Nanobody side chains at a mixed polar and hydrophobic face of PCu(A)C

A surface that mixes greasy and charged side chains poses a chemical problem: a binder has to cover the hydrophobic groups without stranding the polar ones away from water. The target here was the copper chaperone PCu(A)C from an unclassified Leucobacter, possibly a single domain of it, and the binder was a 116-residue nanobody. All structures and binding effects below, however plausible, were computed rather than measured.

Target sequence: MLHLEHGWVRAGRDDVTGFFGTLHNSSGLEITVRGGRSPAANAVELHDIIQQHDGRKQMTQLANGITIPAQGSITLAPGGLHGMLIGLDHRLNDGERVQIALETNTAHVELTLTARRRPPTTSL

Starting nanobody: EVQLVESGGGLVQAGGSLRLFCAASGFTASIYYMAWLRQAPGKRREWVALIAEDGTTWYADSVKDRFTISRDNAKNTVSLQMNSLKPEDTAIYFCARPNIDTSTLWGQGTQVTVSS

This is the structural model for those sequences.
């Protein structure tokens, strides 16, 4: 099964925002996440920062999704591979709970993430 | 220096049309998500249109089928065509480059006033 460890959504944006955390695949089968849906946004997409041929770095949608090996994990983090909520229906407040359904090659995976202005890994 | 400058705002009668332009300088707009947002008096700022680097577009329900976002990569500009304007479309319109990791880059805004 997929679950998201240390999941969070960046608060304080009006139009698009990112969501982050570590996706763990505890199943015996490879899982591909192709995108998702959320009542808080018009679209849910997966993006990465890709180095272009000319050396520039560019944020690019992963149209074929991300693949997580059996018993493996993948990290979504600011500045790298990440999820996006596009076309927010309202500005997310700090502490607000956000529902995201990931669409995979096997089943939809329901997530509840908390909106934060800063990454939640530091309590002090 | 990176910068967004809006133009094309003004006074227009209800039912009319107006086209806004956003000139980007100091960066290539075609490789980013670009947005138009608006803020009416006494209201919070809201997005109205988004365009992705691959040309995919999204619209707020309140403007869907009336507004069209587009991009001219040769001129490094983003446009908002606004048709069938209503008094509730009266607002300051902002061009923006959203960013999930850093601050959003904003233009100065351009006033659109729709009279009945």
């Amino acid at each position: 099964m997929l679950h998201l460890e240390h999941g969070w959504v960046r608060a304080g944006r009006d139009d698009v925002t990112g969501f982050f955390g570590t996706l763990h695949n505890s199943s015996g089968l490879e899982i591909t996440v192709r995108g998702g849906r959320s009542p808080a946004a018009n679209a849910v997409e997966l993006h990465d920062i890709i180095q272009q041929h000319d050396g520039r770095k560019q944020m690019t949608q992963l149209a074929n999704g991300i693949t997580i090996p059996a018993q493996g994990s993948i990290t979504l983090a600011p500045g790298g591979l990440h999820g996006m909520l596009i076309g927010l229906d309202h500005r997310l407040n700090d502490g607000e709970r956000v529902q995201i359904a990931l669409e995979t090659n096997t089943a939809h995976v329901e997530l509840t993430l908390t909106a934060r202005r800063r990454p939640p890994t530091t309590s002090l | 220096e990176v910068q967004l400058v809006e133009s094309g705002g003004g006074l227009v009668q209800a039912g009319g049309s107006l086209r806004l332009f956003c000139a980007a300088s100091g960066f290539t707009a075609s490789i980013y998500y670009m947005a138009w947002l608006r803020q009416a008096p006494g209201k919070r700022r809201e997005w109205v249109a988004l365009i992705a680097e691959d040309g995919t577009t999204w619209y707020a329900d309140s403007v869907k089928d009336r507004f069209t976002i587009s991009r001219d990569n040769a001129k490094n500009t983003v446009s908002l065509q606004m048709n069938s304007l209503k008094p509730e479309d009266t607002a300051i319109y902002f061009c923006a480059r959203p960013n999930i990791d850093t601050s959003t880059l904003w233009g100065q805004g351009t006033q659109v006033t729709v009279s009945s």

Residues are numbered sequentially along each chain, not by an antibody scheme. Swaps were always in the nanobody, and each variant was built on and compared with the baseline, the best design up to that point.

In the starting model, Tyr33 of CDR1 hydrogen-bonded to the target's Glu45 and His47, while Trp58 of CDR2 lay against its Ala43 and Ile86. CDR3 ran along the target's Arg10, Arg13 and Val16. From the framework, Arg45 formed a salt bridge with target Asp14, and Trp47 rested on target Asp15, Asn42 and Gly87.

L50Y was predicted to impair binding. Leu50 in CDR2 had packed against the target's Val16, a simple pairing of aliphatic groups. With tyrosine there, the nanobody could not be placed reliably, perhaps because the site did not suit a long, rigid ring. The leucine stayed.

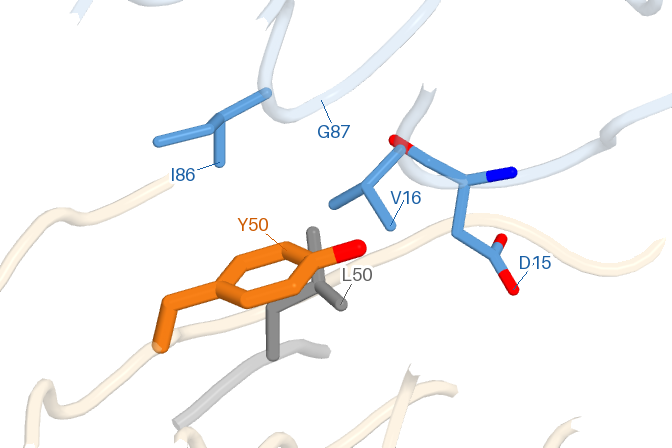
L50Y near the target's Asp15, Val16, Ile86 and Gly87, with the old side chain in gray, the new one in orange and target residues in blue. Throughout, dashed lines are the polar contacts of just the one model drawn; the discussion ignores those that don't recur across predictions.

Y59N underperformed in silico and was dropped. Tyr59 in CDR2 had only grazed the target's Asn42, yet the variant gave no dependable binding geometry. So marginal a contact did not explain the result.

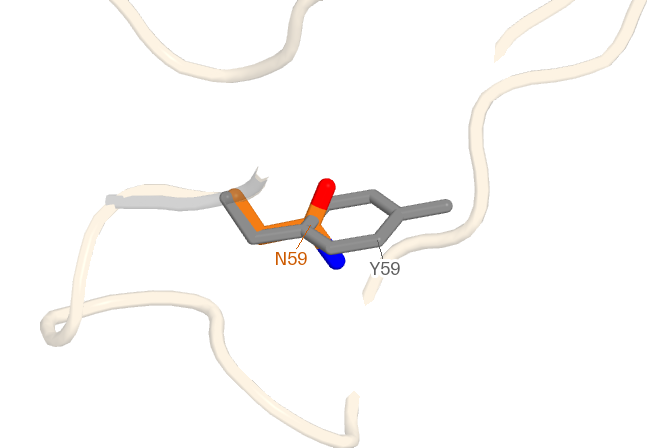
Y59N, with the variant laid onto the earlier design's pose and no target residue near enough to draw.

With D101F, computed binding went up. Asp101 in CDR3 had touched the target's Pro78 and hydrogen-bonded to the backbone of Gly79. Phenylalanine gave up that bond but packed against both residues and reached the target's Phe20, Ile49, Met59 and His82. Its neighbour Ile100 also picked up target Met84. Covering more of this largely hydrophobic patch than the short aspartate could was a likely source of the gain, and the variant became the baseline.

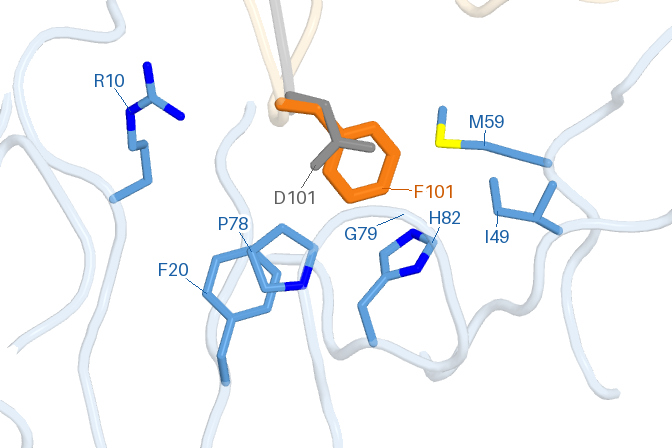
D101F among the target's Phe20, Ile49, Met59, Pro78, Gly79 and His82.

T104N was predicted to improve binding and was carried forward. Thr104 in CDR3 had made no lasting contact, whereas asparagine hydrogen-bonded to the target's Asp15. An amide reaches a little farther than the threonine hydroxyl and can donate to a carboxylate, which probably helped. Other contacts shifted too: the nanobody's Glu53 gained a hydrogen bond to target Thr60 and Trp58 met target Glu45, while Pro98 left target Val16.

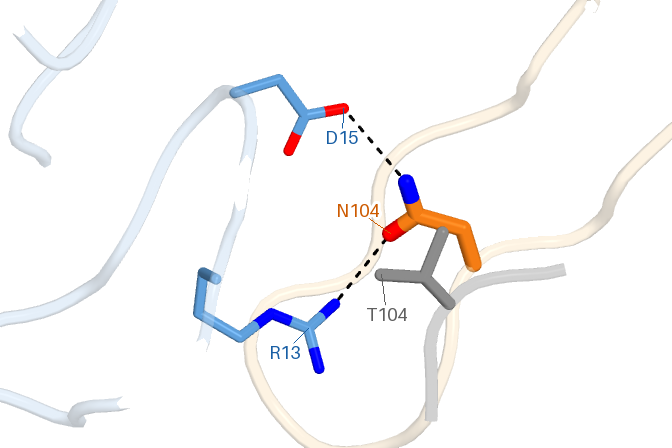
T104N beside the target's Arg13 and Asp15.

W58Y lowered computed binding, so the baseline kept its tryptophan. That CDR2 residue had packed on the target's Ala43, Glu45 and Ile86. Tyrosine held on to Ala43 and Ile86 and exchanged the packing on Glu45 for a hydrogen bond. In this background, the new bond apparently did not repay the smaller ring surface.

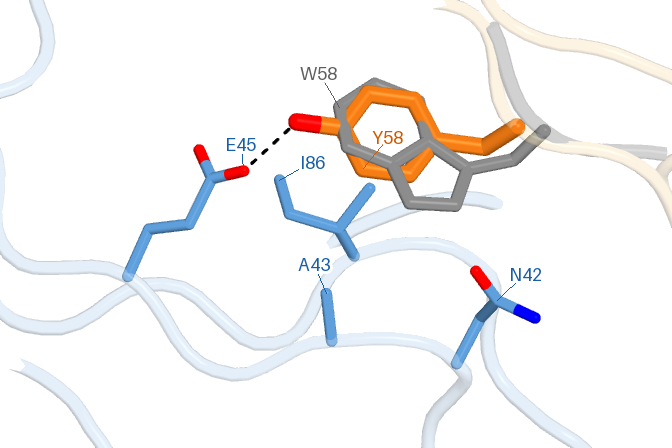
W58Y next to the target's Asn42, Ala43, Glu45 and Ile86.

Y33V was predicted to impair binding severely and was discarded. Tyr33 in CDR1 had hydrogen-bonded to the target's Glu45 and His47 while packing on His47 and Ile86. Valine has neither the hydroxyl nor the reach, and no trustworthy complex emerged. The position seemed to need a side chain large enough to span the gap to the target's strands.

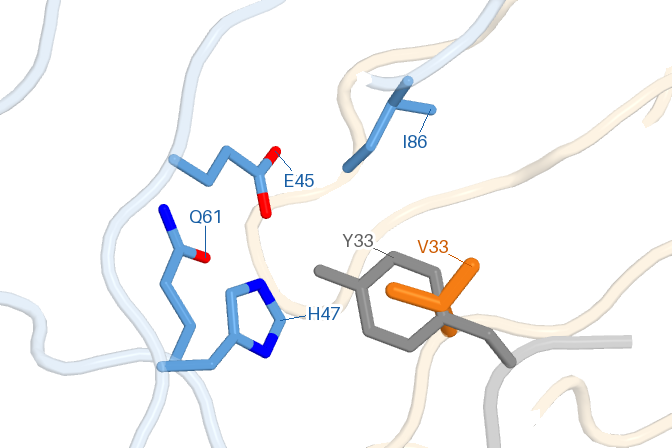
Y33V facing the target's Glu45, His47, Gln61 and Ile86.

Y33W+W58Y+P98I+T102S outperformed the baseline in silico and replaced it. Trp33 lacked the tyrosine's hydrogen bonds but kept the packing on the target's His47 and Ile86, and extended it to Val16, Met59 and Met84. Tyr58 hydrogen-bonded to target Glu45 and lay on Ile86. In CDR3, Ile98 touched target Asp15 as proline had, and the backbone hydrogen bond from position 102 moved from target Arg13 to Arg10, which the backbone of Phe101 now bonded to as well.

A broad indole over hydrophobic side chains was chemically attractive, and Tyr58 may have become more useful once position 33 stopped bonding to Glu45. Because the swaps came together, however, none could be given the credit. The set did show that a swap that was unfavorable alone could belong to a better combination.

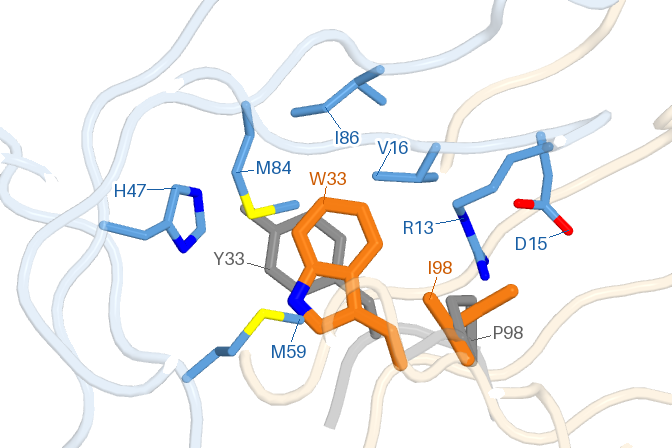
Y33W and P98I with the target's Asp15, Val16, His47, Met59, Met84 and Ile86.

Computed binding fell sharply with I100F, which was not kept. Ile100 in CDR3 had packed on the target's Val16, Thr17, Met59 and Met84, with its backbone bonded to Arg10. Phenylalanine retained all of this except Thr17, but its neighbours suffered: Trp33 lost target Val16 and Met84, and Phe101 lost its backbone bond to Arg10. Positions 33 and 100 shared one hydrophobic patch, and the added ring probably crowded it.

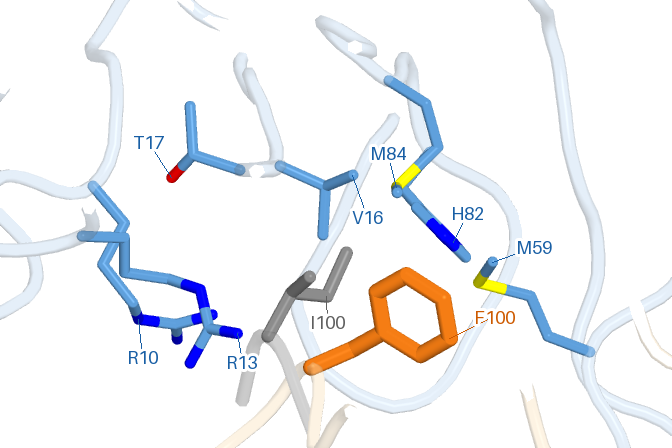
I100F near the target's Arg10, Val16, Thr17, Met59 and Met84.

N99D left computed binding about the same, and the baseline kept Asn99. This CDR3 residue hydrogen-bonded to the target's Arg13 through its backbone, which aspartate did equally well. The added negative charge formed no salt bridge, so being close to an arginine brought no evident benefit.

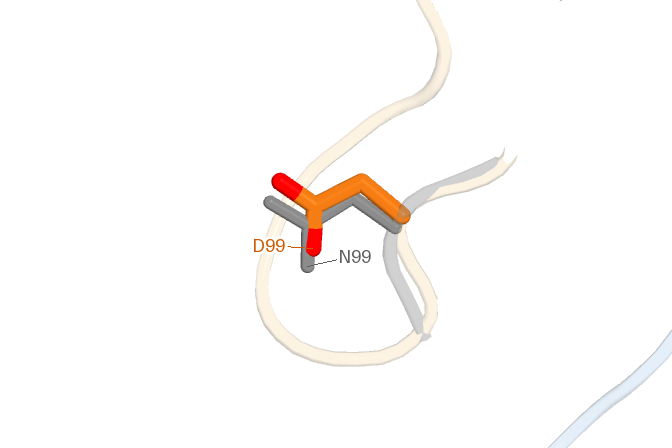
N99D, with no target residue close enough to be drawn.

L50P underperformed badly in silico and was rejected. Proline still touched the target's Val16, as leucine had, while Ile98 lost target Asp15 and a few contacts appeared elsewhere. These modest changes did not account for so large a drop. Proline lacks a backbone NH and fits poorly within strands, so it may have strained the nanobody. Together with L50Y, this suggested that the position depended on leucine's particular shape and ordinary backbone.

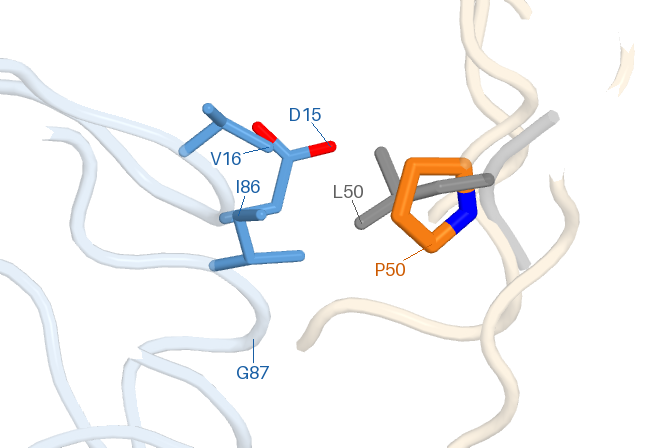
L50P beside the target's Asp15, Val16, Ile86 and Gly87.

G26D+I98W+N99D+S102E was predicted to impair binding greatly, and the baseline stood. Gly26 in CDR1 had had no steady contact, Ile98 had rested on the target's Asp15, and positions 99 and 102 had made backbone bonds to its Arg13 and Arg10. The variant had no convincing placement on the target. N99D had been tolerated alone, which cast suspicion on the other swaps or their combination. Bulk at 98, added acidity near the target's aspartates and the loss of a flexible glycine were all possible causes.

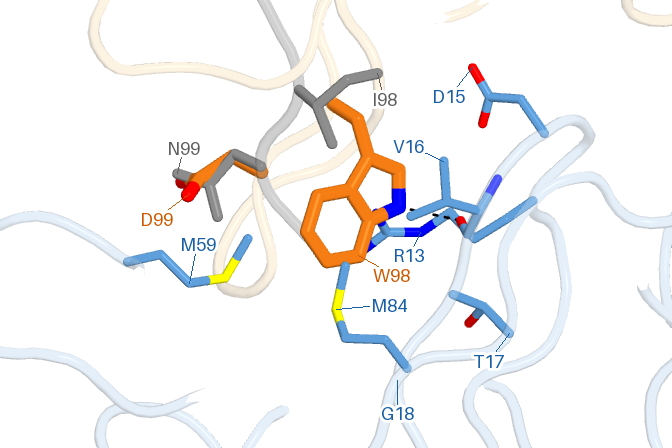
I98W and N99D near the target's Arg13, Asp15, Val16, Met59 and Met84.

W33P+E53N sent computed binding far down and was set aside. Of the broad patch that Trp33 had covered, proline reached only the target's Met59. In CDR2, Glu53 had packed on target Gln58, whereas asparagine hydrogen-bonded to the backbone of Met59. The nanobody's Trp47 and Ser102 also lost their hydrogen bonds to target Leu88 and Arg10. Given Y33V, removing the large ring at 33 was the likelier cause, though this pair did not isolate it.

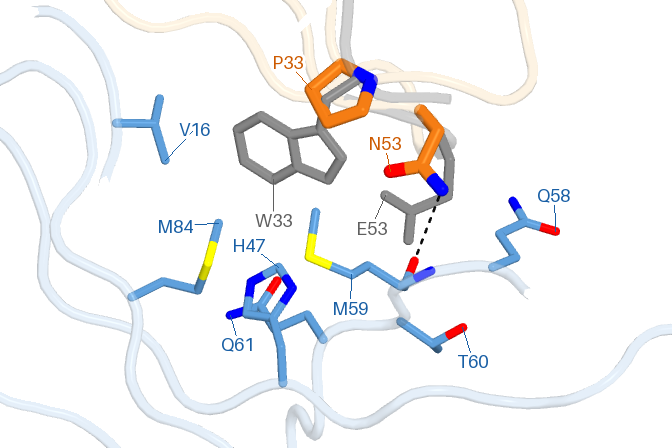
W33P and E53N with the target's Val16, His47, Gln58, Met59 and Met84.

Y58F performed on a par with the baseline in silico, and Tyr58 was retained. Phenylalanine still packed on the target's Ile86 but could not hydrogen-bond to Glu45, and the nanobody's Ile31 lost target Arg56. The ring thus appeared to matter more than the hydroxyl, perhaps because water could satisfy the glutamate about as well.

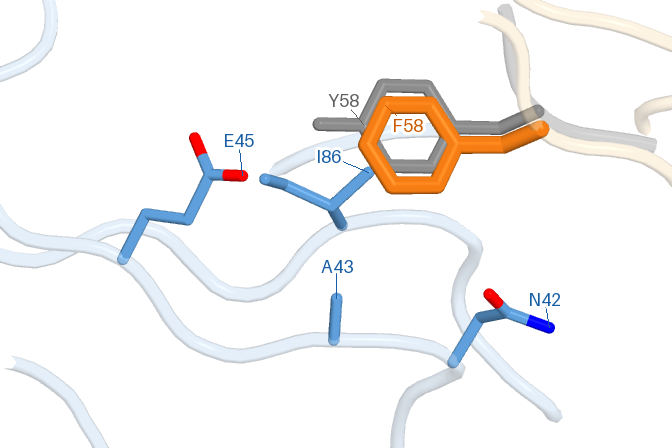
Y58F next to the target's Asn42, Ala43, Glu45 and Ile86.

A29F+F101E was predicted to make little difference to binding and was not adopted. Position 29 in CDR1 made no stable contact before or after. Glu101 kept the target's Ile49 and Pro78 and hydrogen-bonded to the backbone of Gly79, but gave up Phe20, His82 and the backbone bond to Arg10. Trp33 lost some packing, while the nanobody's Thr28 gained a hydrogen bond to target Arg56. Glutamate, being longer than the original aspartate, may have preserved enough packing, or gains in CDR1 may have masked a loss. Either way, a ring at 101 was not indispensable in this pairing.

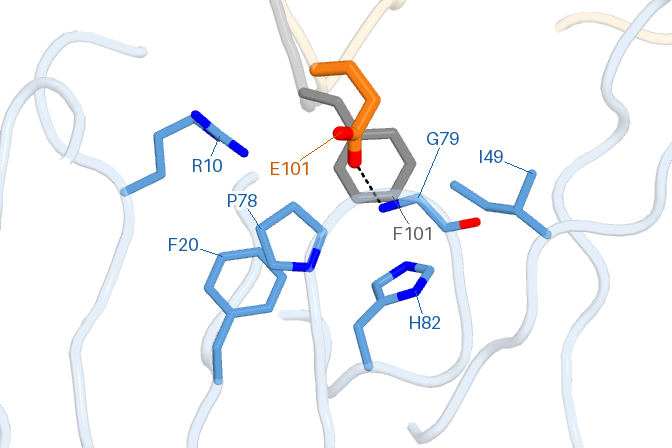
F101E among the target's Arg10, Phe20, Ile49, Pro78, Gly79 and His82.

I31V+E53N raised computed binding and became the baseline. Val31 in CDR1 packed on the target's Arg56 just as isoleucine had. Asn53 traded glutamate's packing on target Gln58 for a hydrogen bond to the backbone of Met59. A short, neutral amide suits an exposed strand backbone, making this a plausible contributor, although neither swap was tested alone. The result also supported blaming proline for the earlier drop with W33P+E53N.

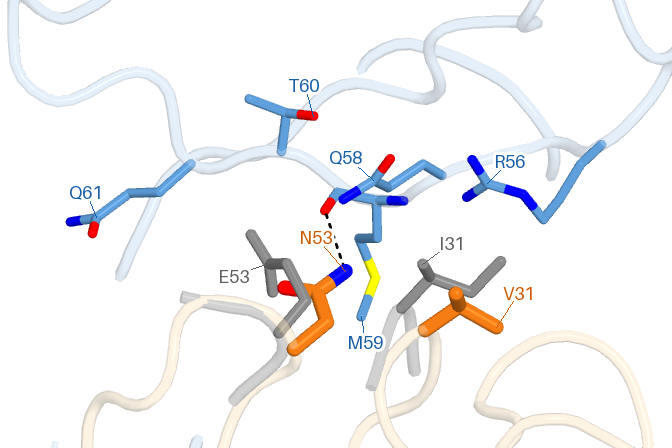
I31V and E53N along the target's Arg56, Gln58, Met59, Thr60 and Gln61.

Y58N+S102G underperformed in silico and was not carried forward. Tyr58 had packed on the target's Ala43 and Ile86 and bonded to Glu45, whereas asparagine only brushed Asn42 and Ile86. Gly102 preserved the backbone bond to target Arg10. Loss of the ring was the more visible explanation, consistent with Y58F, but glycine could also have loosened CDR3.

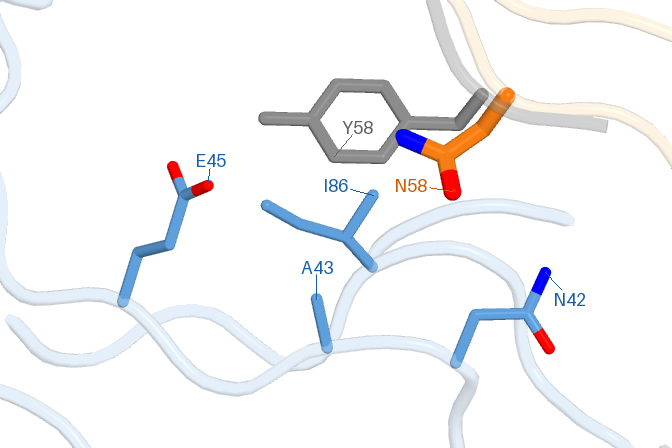
Y58N near the target's Asn42, Ala43, Glu45 and Ile86.

The best design overall carried I31V+Y33W+E53N+W58Y+P98I+D101F+T102S+T104N. It was predicted to bind far better than the starting nanobody, and its interface was modelled with confidence.

Final nanobody: EVQLVESGGGLVQAGGSLRLFCAASGFTASVYWMAWLRQAPGKRREWVALIANDGTTYYADSVKDRFTISRDNAKNTVSLQMNSLKPEDTAIYFCARINIFSSNLWGQGTQVTVSS

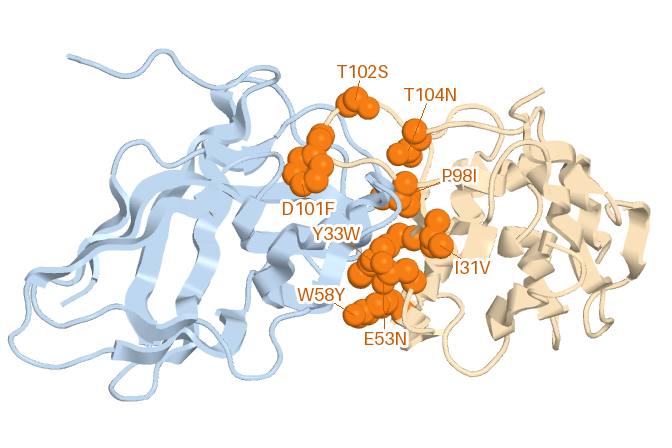
The final complex, with the target in pale blue, the nanobody in pale orange and side chains that differ from the start as orange spheres.

For this target, the predictions favored hydrophobic cover that fitted closely. They called for a large aromatic at nanobody position 33, where tryptophan spanned the target's Val16, His47, Met59, Met84 and Ile86, and for Leu50 and Ile100 against Val16. Position 58 needed a ring over target Ile86, with the hydroxyl optional. At 101, phenylalanine over the target's Phe20, Ile49 and Pro78 was preferred to aspartate, though glutamate was tolerated alongside A29F.

Around that core, the favored design used neutral amides, with Asn104 bonding to the target's Arg13 and Asp15 and Asn53 to the backbone of Met59. Its CDR3 backbone held target Arg10 and Arg13. The unchanged framework residues Trp47 and Arg45 kept their contacts, though Arg44 and Arg45 sat near the like-charged target Arg91, an untested possible weakness. The predictions argued against small residues at 33 or 58, tyrosine or proline at 50, phenylalanine at 100 and asparagine at 59, and they gave no support to adding acids to CDR3 merely because arginines lay nearby.